Trials on an antibody Fv against a gammaproteobacterial orphan protein

The target is an orphan protein from Gammaproteobacteria, and the sequence shown may be only one domain of it. The binding site combines helix, strand and loop surface. It is rich in positive charge and also offers aromatic rings, a methionine and exposed loop backbone. The binder is an antibody Fv, a heavy-chain and a light-chain variable domain. Every structure and every binding effect described here is computed, not measured, and could be wrong.

Target sequence: MSLGIVSLLFYSQVSLAAVQDEINHLLGFVASTHCQYERNGEYHLGPKALAHIEKKYAYYKKEIKTAEDFIALSATKSSMSGREYLVHCPNQTVIPSKTWLLMELKAFRSLKAAQ

Starting binder: VH: EVQLVQSGAEVKKPGASVKVSCKASGYGATIYEVYWVRQAPGQGLEWIGEIDLLDDSINFNEKFKSRATLTVDTSTSTAYLELSSLRSEDTAVYYCARQKDGSYWGQGTLVTVSS VL: DIQMTQSPSSLSASVGDRVTITCKASQNIKKYLAWFQQKPGKAPKGLIYSATKLFSGVPSRFSGSGSGTDFTLTISSLQPEDFATYYCQQYYRTPDTFGQGTKVEIK

This is the structural model for those sequences.
Amino acid sequence: MSLGIVSLLFYSQVSLAAVQDEINHLLGFVASTHCQYERNGEYHLGPKALAHIEKKYAYYKKEIKTAEDFIALSATKSSMSGREYLVHCPNQTVIPSKTWLLMELKAFRSLKAAQ
Amino acid sequence: EVQLVQSGAEVKKPGASVKVSCKASGYGATIYEVYWVRQAPGQGLEWIGEIDLLDDSINFNEKFKSRATLTVDTSTSTAYLELSSLRSEDTAVYYCARQKDGSYWGQGTLVTVSS
Amino acid sequence: DIQMTQSPSSLSASVGDRVTITCKASQNIKKYLAWFQQKPGKAPKGLIYSATKLFSGVPSRFSGSGSGTDFTLTISSLQPEDFATYYCQQYYRTPDTFGQGTKVEIK
Repeated sequence: MSLGIVSLLFYSQVSLAAVQDEINHLLGFVASTHCQYERNGEYHLGPKALAHIEKKYAYYKKEIKTAEDFIALSATKSSMSGREYLVHCPNQTVIPSKTWLLMELKAFRSLKAAQ
Repeated sequence: EVQLVQSGAEVKKPGASVKVSCKASGYGATIYEVYWVRQAPGQGLEWIGEIDLLDDSINFNEKFKSRATLTVDTSTSTAYLELSSLRSEDTAVYYCARQKDGSYWGQGTLVTVSS
Repeated sequence: DIQMTQSPSSLSASVGDRVTITCKASQNIKKYLAWFQQKPGKAPKGLIYSATKLFSGVPSRFSGSGSGTDFTLTISSLQPEDFATYYCQQYYRTPDTFGQGTKVEIK
């Protein structure tokens, strides 16, 4: 009985810390990008893209339970129009911000699992 | 339920300005974003512009850019369209609209410009 | 600017008819296309967004299809309350633009 209770508490605590680590990683990834972040037809460098994403993160904080929620609510599309945010990296095809961040999340999770 | 309630009809002379208000009311009524559309008598719909405080963006139809101002007062949940240097061809019904959580339109504001 | 051309400009139909309205964009707008219904003296009402998705509370007899440049609004069985003017709107690039409208009248 006590081992089962300890395992449940440990699992919940690790899960919350893992989600926050993932979101923090994605925020840092955006902040340091050399790509241009397109929002509603305007282009932004990493620090300004980060500031915008943090604004939406704070606004949607109560609804965000996973890193995927964070991407969907804070970094995917205009809340008003539904226009997707786009990422323009040098010598690469333009991709949605959602795709770009999901790819980075997958890479981060792979690195954490190898540790 | 969210409602958009606009200010009353206006009669203006050429060269004047008009300021149309659009107040959101109801549960979840805080307004960060709207777009504006007008409809001249017997005509179709014409997009004027949009303001989105979550995305830090303001965009205009170039036709109106030099004469139109869009603002949002989040403390009163009210959006404003101001149109200056009015002409007779500005006679129209002016609508505010939002697409967050559905399609919400104000009831319209008739602006009549006549000498 | 992206031009939106609707066909037909008007049509006459009976209750129960299947009605099809088309909208053509002057350039690729992917799926950033909405459909609106407007009755005389009333504000427009959203029907479809993202080319195919119904707004909340819109009856399932309304459907949207298409992507890129060619889009269709279909009313599978026309009801008395569906006699109105219908507009498409692109929101892929600003300025947003509307089609000229399609008036659906009782036959």

Residues are numbered sequentially along each chain. In the starting model, heavy-chain E50 pairs with the target's R83 and packs against its M80, where heavy-chain E33 and D52 also sit. Heavy-chain L53, L54 and D55 run along the target's R39, H52, K55 and Y59, and heavy-chain D56 pairs with K55. Light-chain Y32, Y91 and D96 gather around the target's R83 and E84. Each trial alters the parent, meaning the best design so far, and its mutations are carried forward only if the result is predicted to bind better.

Trial 1. Heavy-chain D55Y and light-chain Y32F are made together. In the parent, D55 hydrogen-bonds through its side chain to the target's N40, H52, S78 and Y85, and through its backbone to R39. Light-chain Y32 packs on the target's R83 and hydrogen-bonds to E84. Comment on whether the pair favours or disfavours binding to the target.

Prediction: It disfavours binding, and the parent stays. The model gives no reliable placement for either new side chain. A likely reason is lost polarity: Y55 has no carboxylate to serve so many polar partners, and F32 lacks the hydroxyl of Y. The two effects cannot be separated.

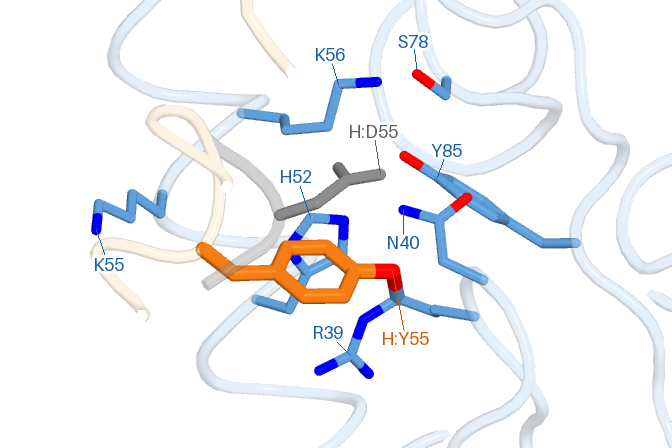
Close-up of heavy-chain D55Y, old side chain gray and new one orange, with target residues including R39, N40, H52, S78 and Y85 in blue. The close-ups each come from a single predicted structure, whose polar contacts are dashed; the text goes by what most predictions agree on, which may be fewer bonds.

Trial 2. Heavy-chain D52Y joins heavy-chain D56E. D52 packs on the target's M80, and D56 forms a salt bridge with K55. I would be grateful to learn whether this variant is expected to keep, gain or lose binding to the target.

Prediction: Likely to lose binding, so neither mutation is kept. Neither new residue is placed with confidence. E56 keeps the negative charge, so the bulk of Y52 may be the greater burden, but nothing here isolates it.

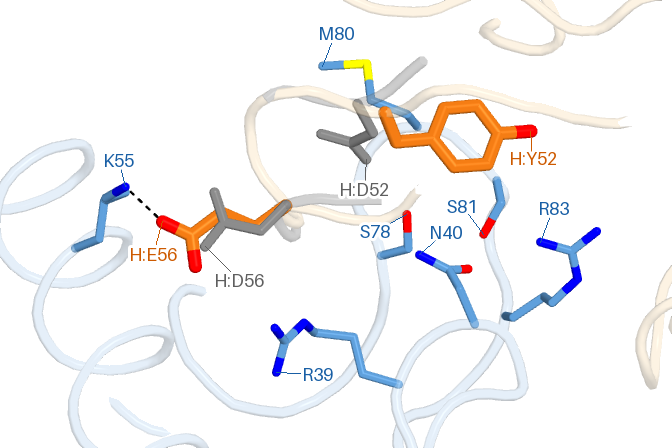
Close-up of heavy-chain D52Y and D56E, with target residues including K55, M80 and R83.

Trial 3. Heavy-chain E33D and heavy-chain S57N come together. E33 packs on the target's M80, while S57 hydrogen-bonds to N40. Should this pair be avoided?

Prediction: No, it boosts binding, and D33 and N57 enter the parent. D33 still packs on M80, and N57 now packs on N40 in place of the hydrogen bond. Heavy-chain L54 gains contact with the target's K56, while heavy-chain K100 loses its hydrogen bond to Y59. The larger polar side chain of N57 may cover N40 better, though credit stays shared with E33D.

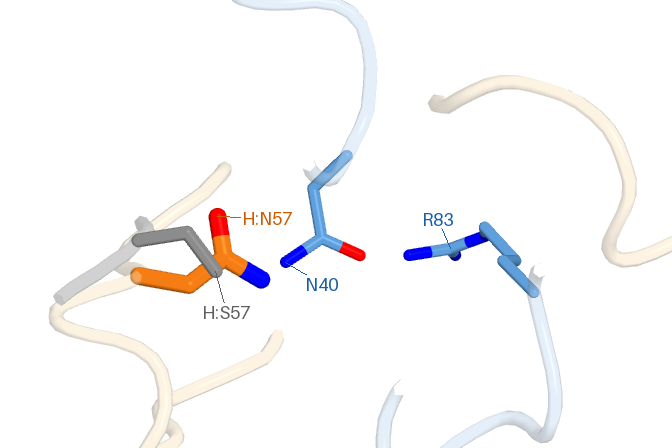
Close-up of heavy-chain S57N, with target residues N40 and R83.

Trial 4. Heavy-chain L53T is paired with heavy-chain N57Y. L53 makes a backbone hydrogen bond to the target's K55, and N57 packs on N40. Would this hurt how the binder sticks to the target?

Prediction: Yes, it's predicted to hurt, and badly; the parent is unchanged. No dependable pose emerges for T53 or Y57. A bulky ring may suit the polar surroundings of N40 poorly, but the loss could equally come from L53T.

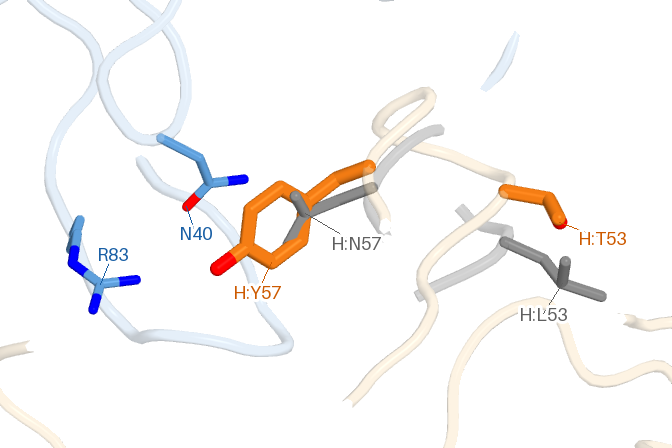
Close-up of heavy-chain N57Y and L53T, with target residues N40 and R83.

Trial 5. Heavy-chain E50L and heavy-chain D52F both touch the area around the target's M80. E50 packs there and also forms a salt bridge with R83; D52 packs on M80 alone. Following these mutations, how does the binder compare with the parent in its binding to the target?

Prediction: It binds far worse than the parent, which stays in place. The new side chains are not confidently positioned. L50 cannot pair with the positive R83, which probably contributes, though D52F may share the blame.

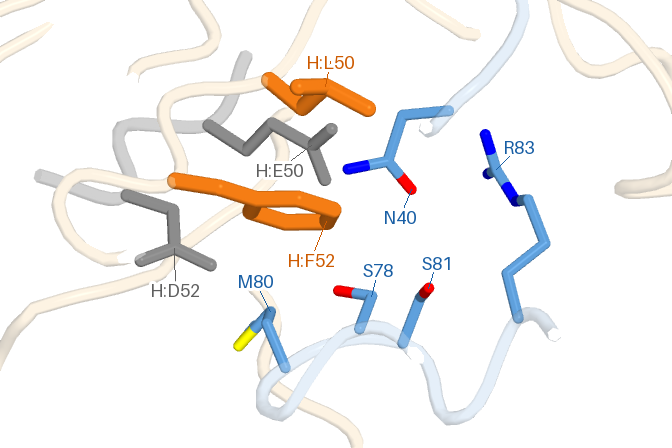
Close-up of heavy-chain D52F and E50L, with target residues including M80 and R83.

Trial 6. Heavy-chain D52W is combined with light-chain Y32S. D52 packs on the target's M80; light-chain Y32 packs on R83 and hydrogen-bonds to the backbone of E84. Comment on whether the combination favours or disfavours binding to the target.

Prediction: It strongly disfavours binding, and the parent stands. Both replacements lack a trustworthy pose. S32 has no ring to lay against R83, and W52 is far larger than D; either could be responsible.

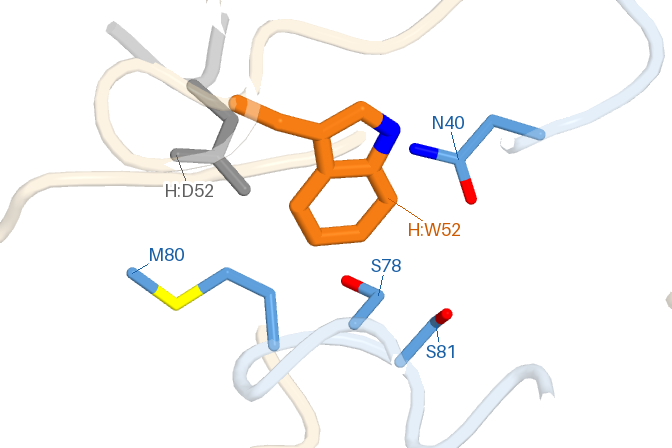
Close-up of heavy-chain D52W, with target residues N40, S78, M80 and S81.

Trial 7. Heavy-chain L53D and heavy-chain N57F are introduced. L53 holds the target's K55 through a backbone hydrogen bond, and N57 rests on N40. I would be grateful to learn whether the variant is expected to keep, gain or lose binding to the target.

Prediction: Likely to lose binding, by a wide margin, so the parent remains. The model settles on no clear position for either residue. D53 would bring negative charge near K55, yet that does not rescue the pair. F57 gives up the polar amide beside N40, a plausible but unisolated cause.

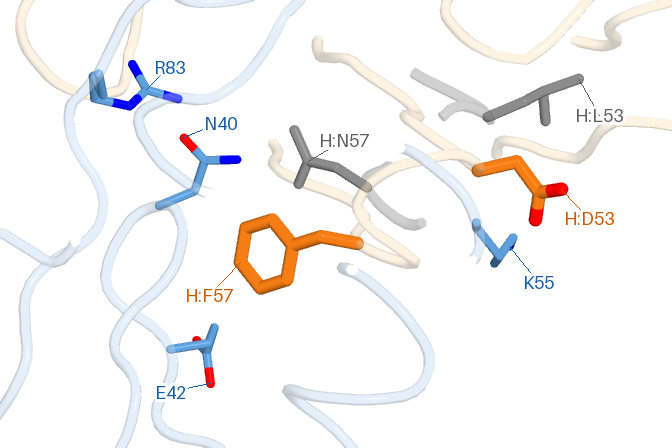
Close-up of heavy-chain N57F and L53D, with target residues N40, E42, K55 and R83.

Trial 8. Heavy-chain L54F is made with light-chain Y92S. L54 packs on the target's K56, Y59 and Y60, whereas light-chain Y92 makes only slight contact with R83. Should these mutations be avoided?

Prediction: Yes, binding drops sharply, and neither is adopted. Neither F54 nor S92 is modelled with confidence. L54 has more contact to lose, so a poor fit of the larger, rigid F is the likelier cause, though not a proven one.

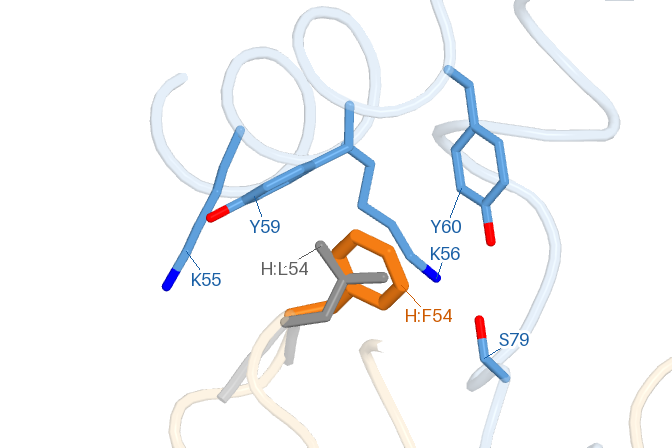
Close-up of heavy-chain L54F, with target residues K55, K56, Y59, Y60 and S79.

Trial 9. Four mutations arrive at once: heavy-chain V34I, E50D and D56Q, and light-chain Y32D. V34 only grazes the target's M80. E50 packs on M80 and pairs with R83, D56 pairs with K55, and light-chain Y32 packs on R83 and hydrogen-bonds to the backbone of E84. Would this set hurt how the binder sticks to the target?

Prediction: Yes, it's predicted to hurt a great deal, and the parent is retained. None of the four has a firm pose. Q56 is uncharged and cannot keep the salt bridge with K55, one plausible loss among several.

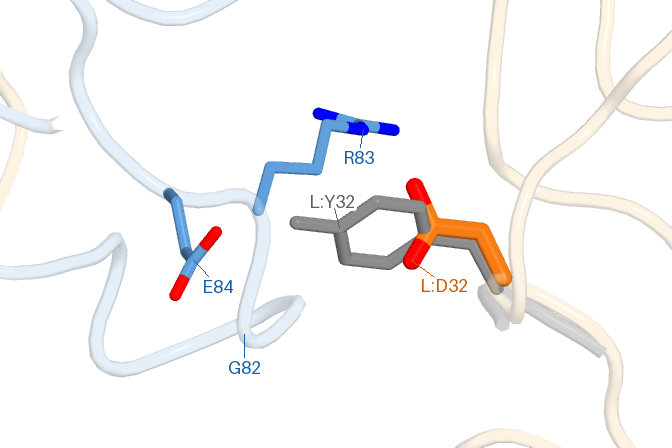
Close-up of light-chain Y32D, with the variant laid onto the earlier design's pose and target residues G82, R83 and E84 drawn.

Trial 10. Heavy-chain D52A stands alone. D52 packs on the target's M80. Following D52A, how does the binder compare with the parent in its binding to the target?

Prediction: It binds far worse than the parent, so D52 stays. This drop belongs to one mutation. A52 is not placed reliably; it has neither charge nor polar group, which may matter here, but a single packing contact does not explain so large an effect.

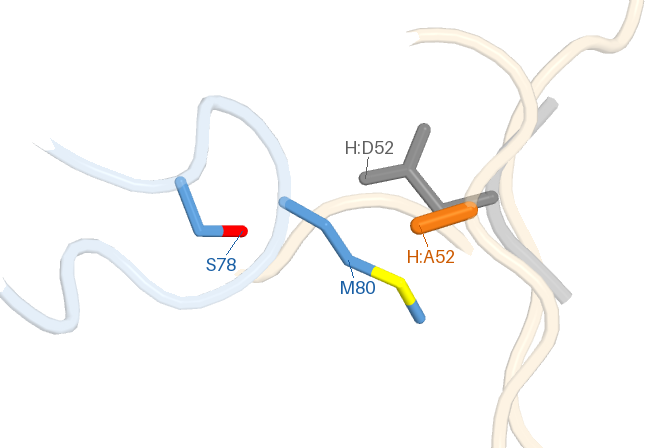
Close-up of heavy-chain D52A, with target residues S78 and M80.

Trial 11. Heavy-chain V34W and L54W are joined by light-chain Y32K and T94F. L54 packs on the target's K56, Y59 and Y60, and light-chain Y32 packs on R83 and hydrogen-bonds to the backbone of E84. V34 and T94 lie at the edge of contact with M80 and R83 respectively. Comment on whether the set favours or disfavours binding to the target.

Prediction: It disfavours binding heavily, and the parent holds. No new side chain is placed with confidence. K32 would set positive charge beside the positive R83, a likely penalty, but the four effects are entangled.

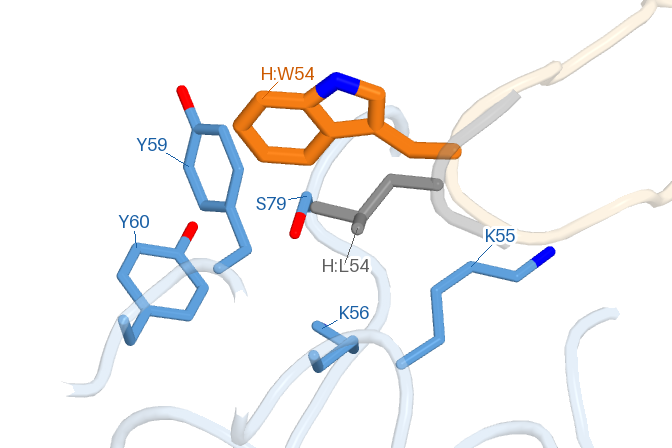
Close-up of heavy-chain L54W, with target residues K55, K56, Y59, Y60 and S79.

Trial 12. Heavy-chain N59Q is the only mutation. N59 has no lasting contact with the target. I would be grateful to learn whether the variant is expected to keep, gain or lose binding to the target.

Prediction: Likely to gain binding, and Q59 joins the parent. Its side chain now hydrogen-bonds to the backbone of the target's N40, while heavy-chain L54 loses its packing on K56. Q keeps the amide of N on a longer side chain, which probably lets it reach the target.

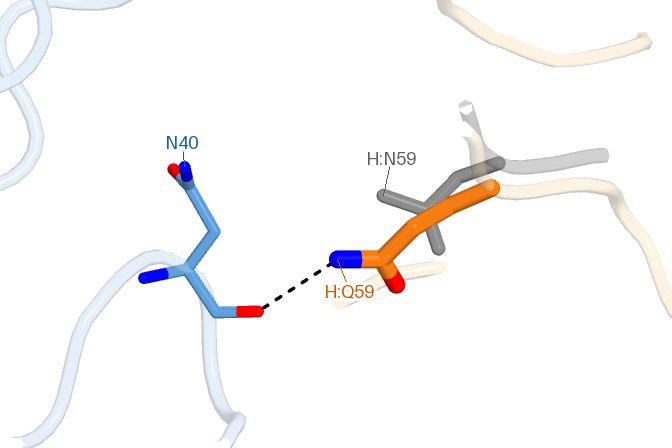
Close-up of heavy-chain N59Q, with target residue N40.

Trial 13. Heavy-chain D52S is coupled with heavy-chain Q99M. D52 packs on the target's M80, which Q99 just brushes. Should this pair be avoided?

Prediction: Yes, binding drops, and the parent is kept. S52 still packs on M80, but M99 has no steady contact. Heavy-chain D55 loses its packing on R39 and its hydrogen bond to N40, and heavy-chain Y32 leaves Y59. Gains by L54 at K56 and Y60, and by D55 at the backbone of S79, apparently do not compensate.

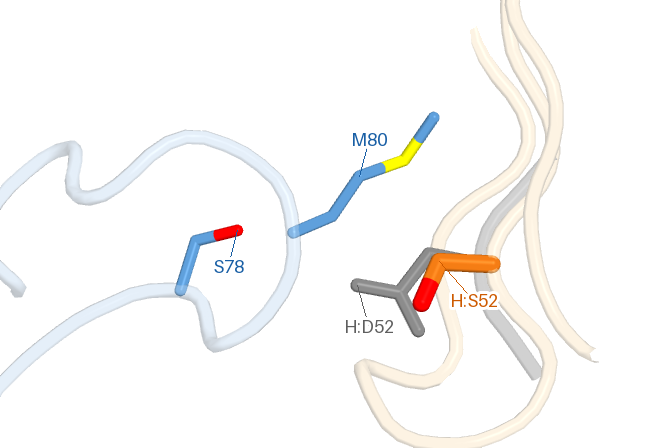
Close-up of heavy-chain D52S, with target residues S78 and M80.

Trial 14. Heavy-chain D52S is made with heavy-chain L53W. D52 packs on the target's M80, and L53 makes its backbone hydrogen bond to K55. Would this pair hurt how the binder sticks to the target?

Prediction: Yes, it's predicted to hurt severely, and the parent carries on. S52 stays on M80, and W53 keeps the backbone hydrogen bond while also packing on K55. D55, however, loses its contacts with R39's side chain, N40 and H52, gaining only the backbone of S79. Those lost polar contacts may contribute, but the drop looks larger than the contacts explain.

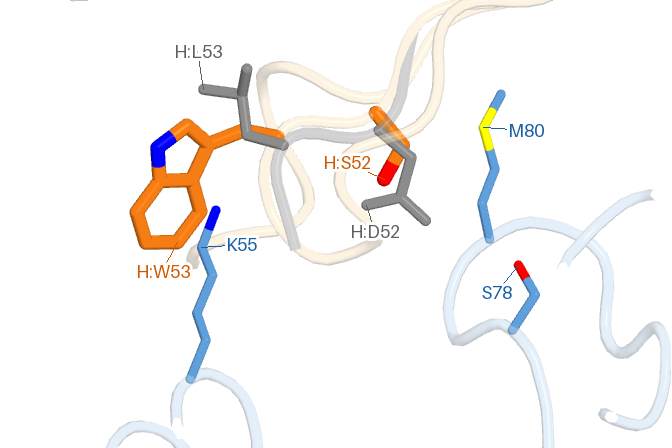
Close-up of heavy-chain L53W and D52S, with target residues K55, S78 and M80.

Trial 15. Heavy-chain D52S, L53W, Q99M and G102T are made together. D52 packs on the target's M80, L53 hydrogen-bonds through its backbone to K55, Q99 brushes M80, and G102 makes no steady contact. Following these mutations, how does the binder compare with the parent in its binding to the target?

Prediction: It binds better than the parent, and all four are adopted. W53 now packs on both K55 and Y59, and L54 reaches K56 and Y60. The broad aromatic surface of W probably helps. Yet D55 shows the same losses as in trial 14, and M99 and T102 add little direct contact, so the contacts do not explain why adding that pair reverses the outcome.

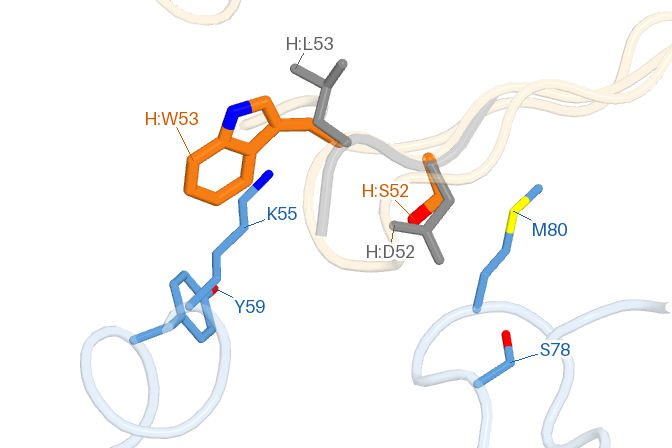
Close-up of heavy-chain L53W and D52S, with target residues K55, Y59, S78 and M80.

The best design overall is therefore the product of trial 15. It carries heavy-chain E33D, D52S, L53W, S57N, N59Q, Q99M and G102T, and is predicted to bind far better than the starting design. Its interface is modelled with moderate confidence.

Final binder: VH: EVQLVQSGAEVKKPGASVKVSCKASGYGATIYDVYWVRQAPGQGLEWIGEISWLDDNIQFNEKFKSRATLTVDTSTSTAYLELSSLRSEDTAVYYCARMKDTSYWGQGTLVTVSS VL: DIQMTQSPSSLSASVGDRVTITCKASQNIKKYLAWFQQKPGKAPKGLIYSATKLFSGVPSRFSGSGSGTDFTLTISSLQPEDFATYYCQQYYRTPDTFGQGTKVEIK

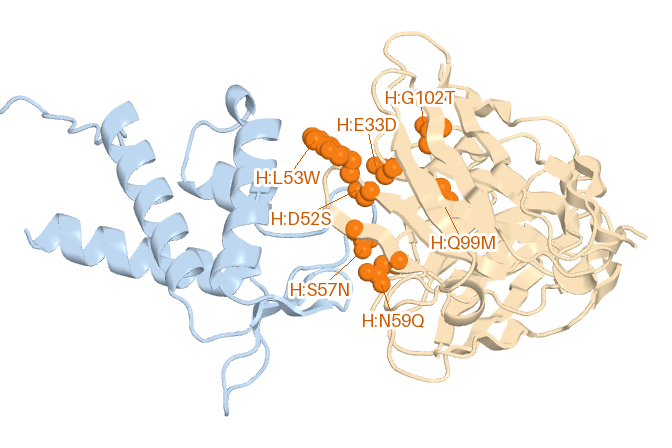
The whole final complex, target pale blue and binder pale orange, with the side chains that differ from the start shown as orange spheres.

What does this target want from a binder? The predictions favor negative charge facing its basic residues: heavy-chain E50 and light-chain D96 toward R83, and heavy-chain D55 and D56 toward K56 and K55. Replacements at heavy-chain 50, 55 and 56 all accompany losses, though always alongside other mutations.

Heavy-chain 54 favors L, which packs among the target's K56, Y59 and Y60; F and W there appear only in losing combinations. Heavy-chain 53 can carry W over K55 and Y59, but only one of its two combinations succeeds. Near N40, the predictions favor modest amide side chains, N57 and Q59. Only Q59 is tested alone, and its hydrogen bond is not among the main contacts of the final model. Aromatic residues at 57 are best avoided, with the caveat that L53 changes too.

Heavy-chain 52 depends on its surroundings. A alone is predicted to be very harmful, large aromatics fare badly in combination, and S succeeds only with W53, M99 and T102 together. Light-chain 32 favors Y, whose ring meets R83 and whose hydroxyl reaches the backbone of E84; F, S, D and K all appear in losing sets. The broader lesson is to match charge and size to each patch, and to test mutations singly as well as together.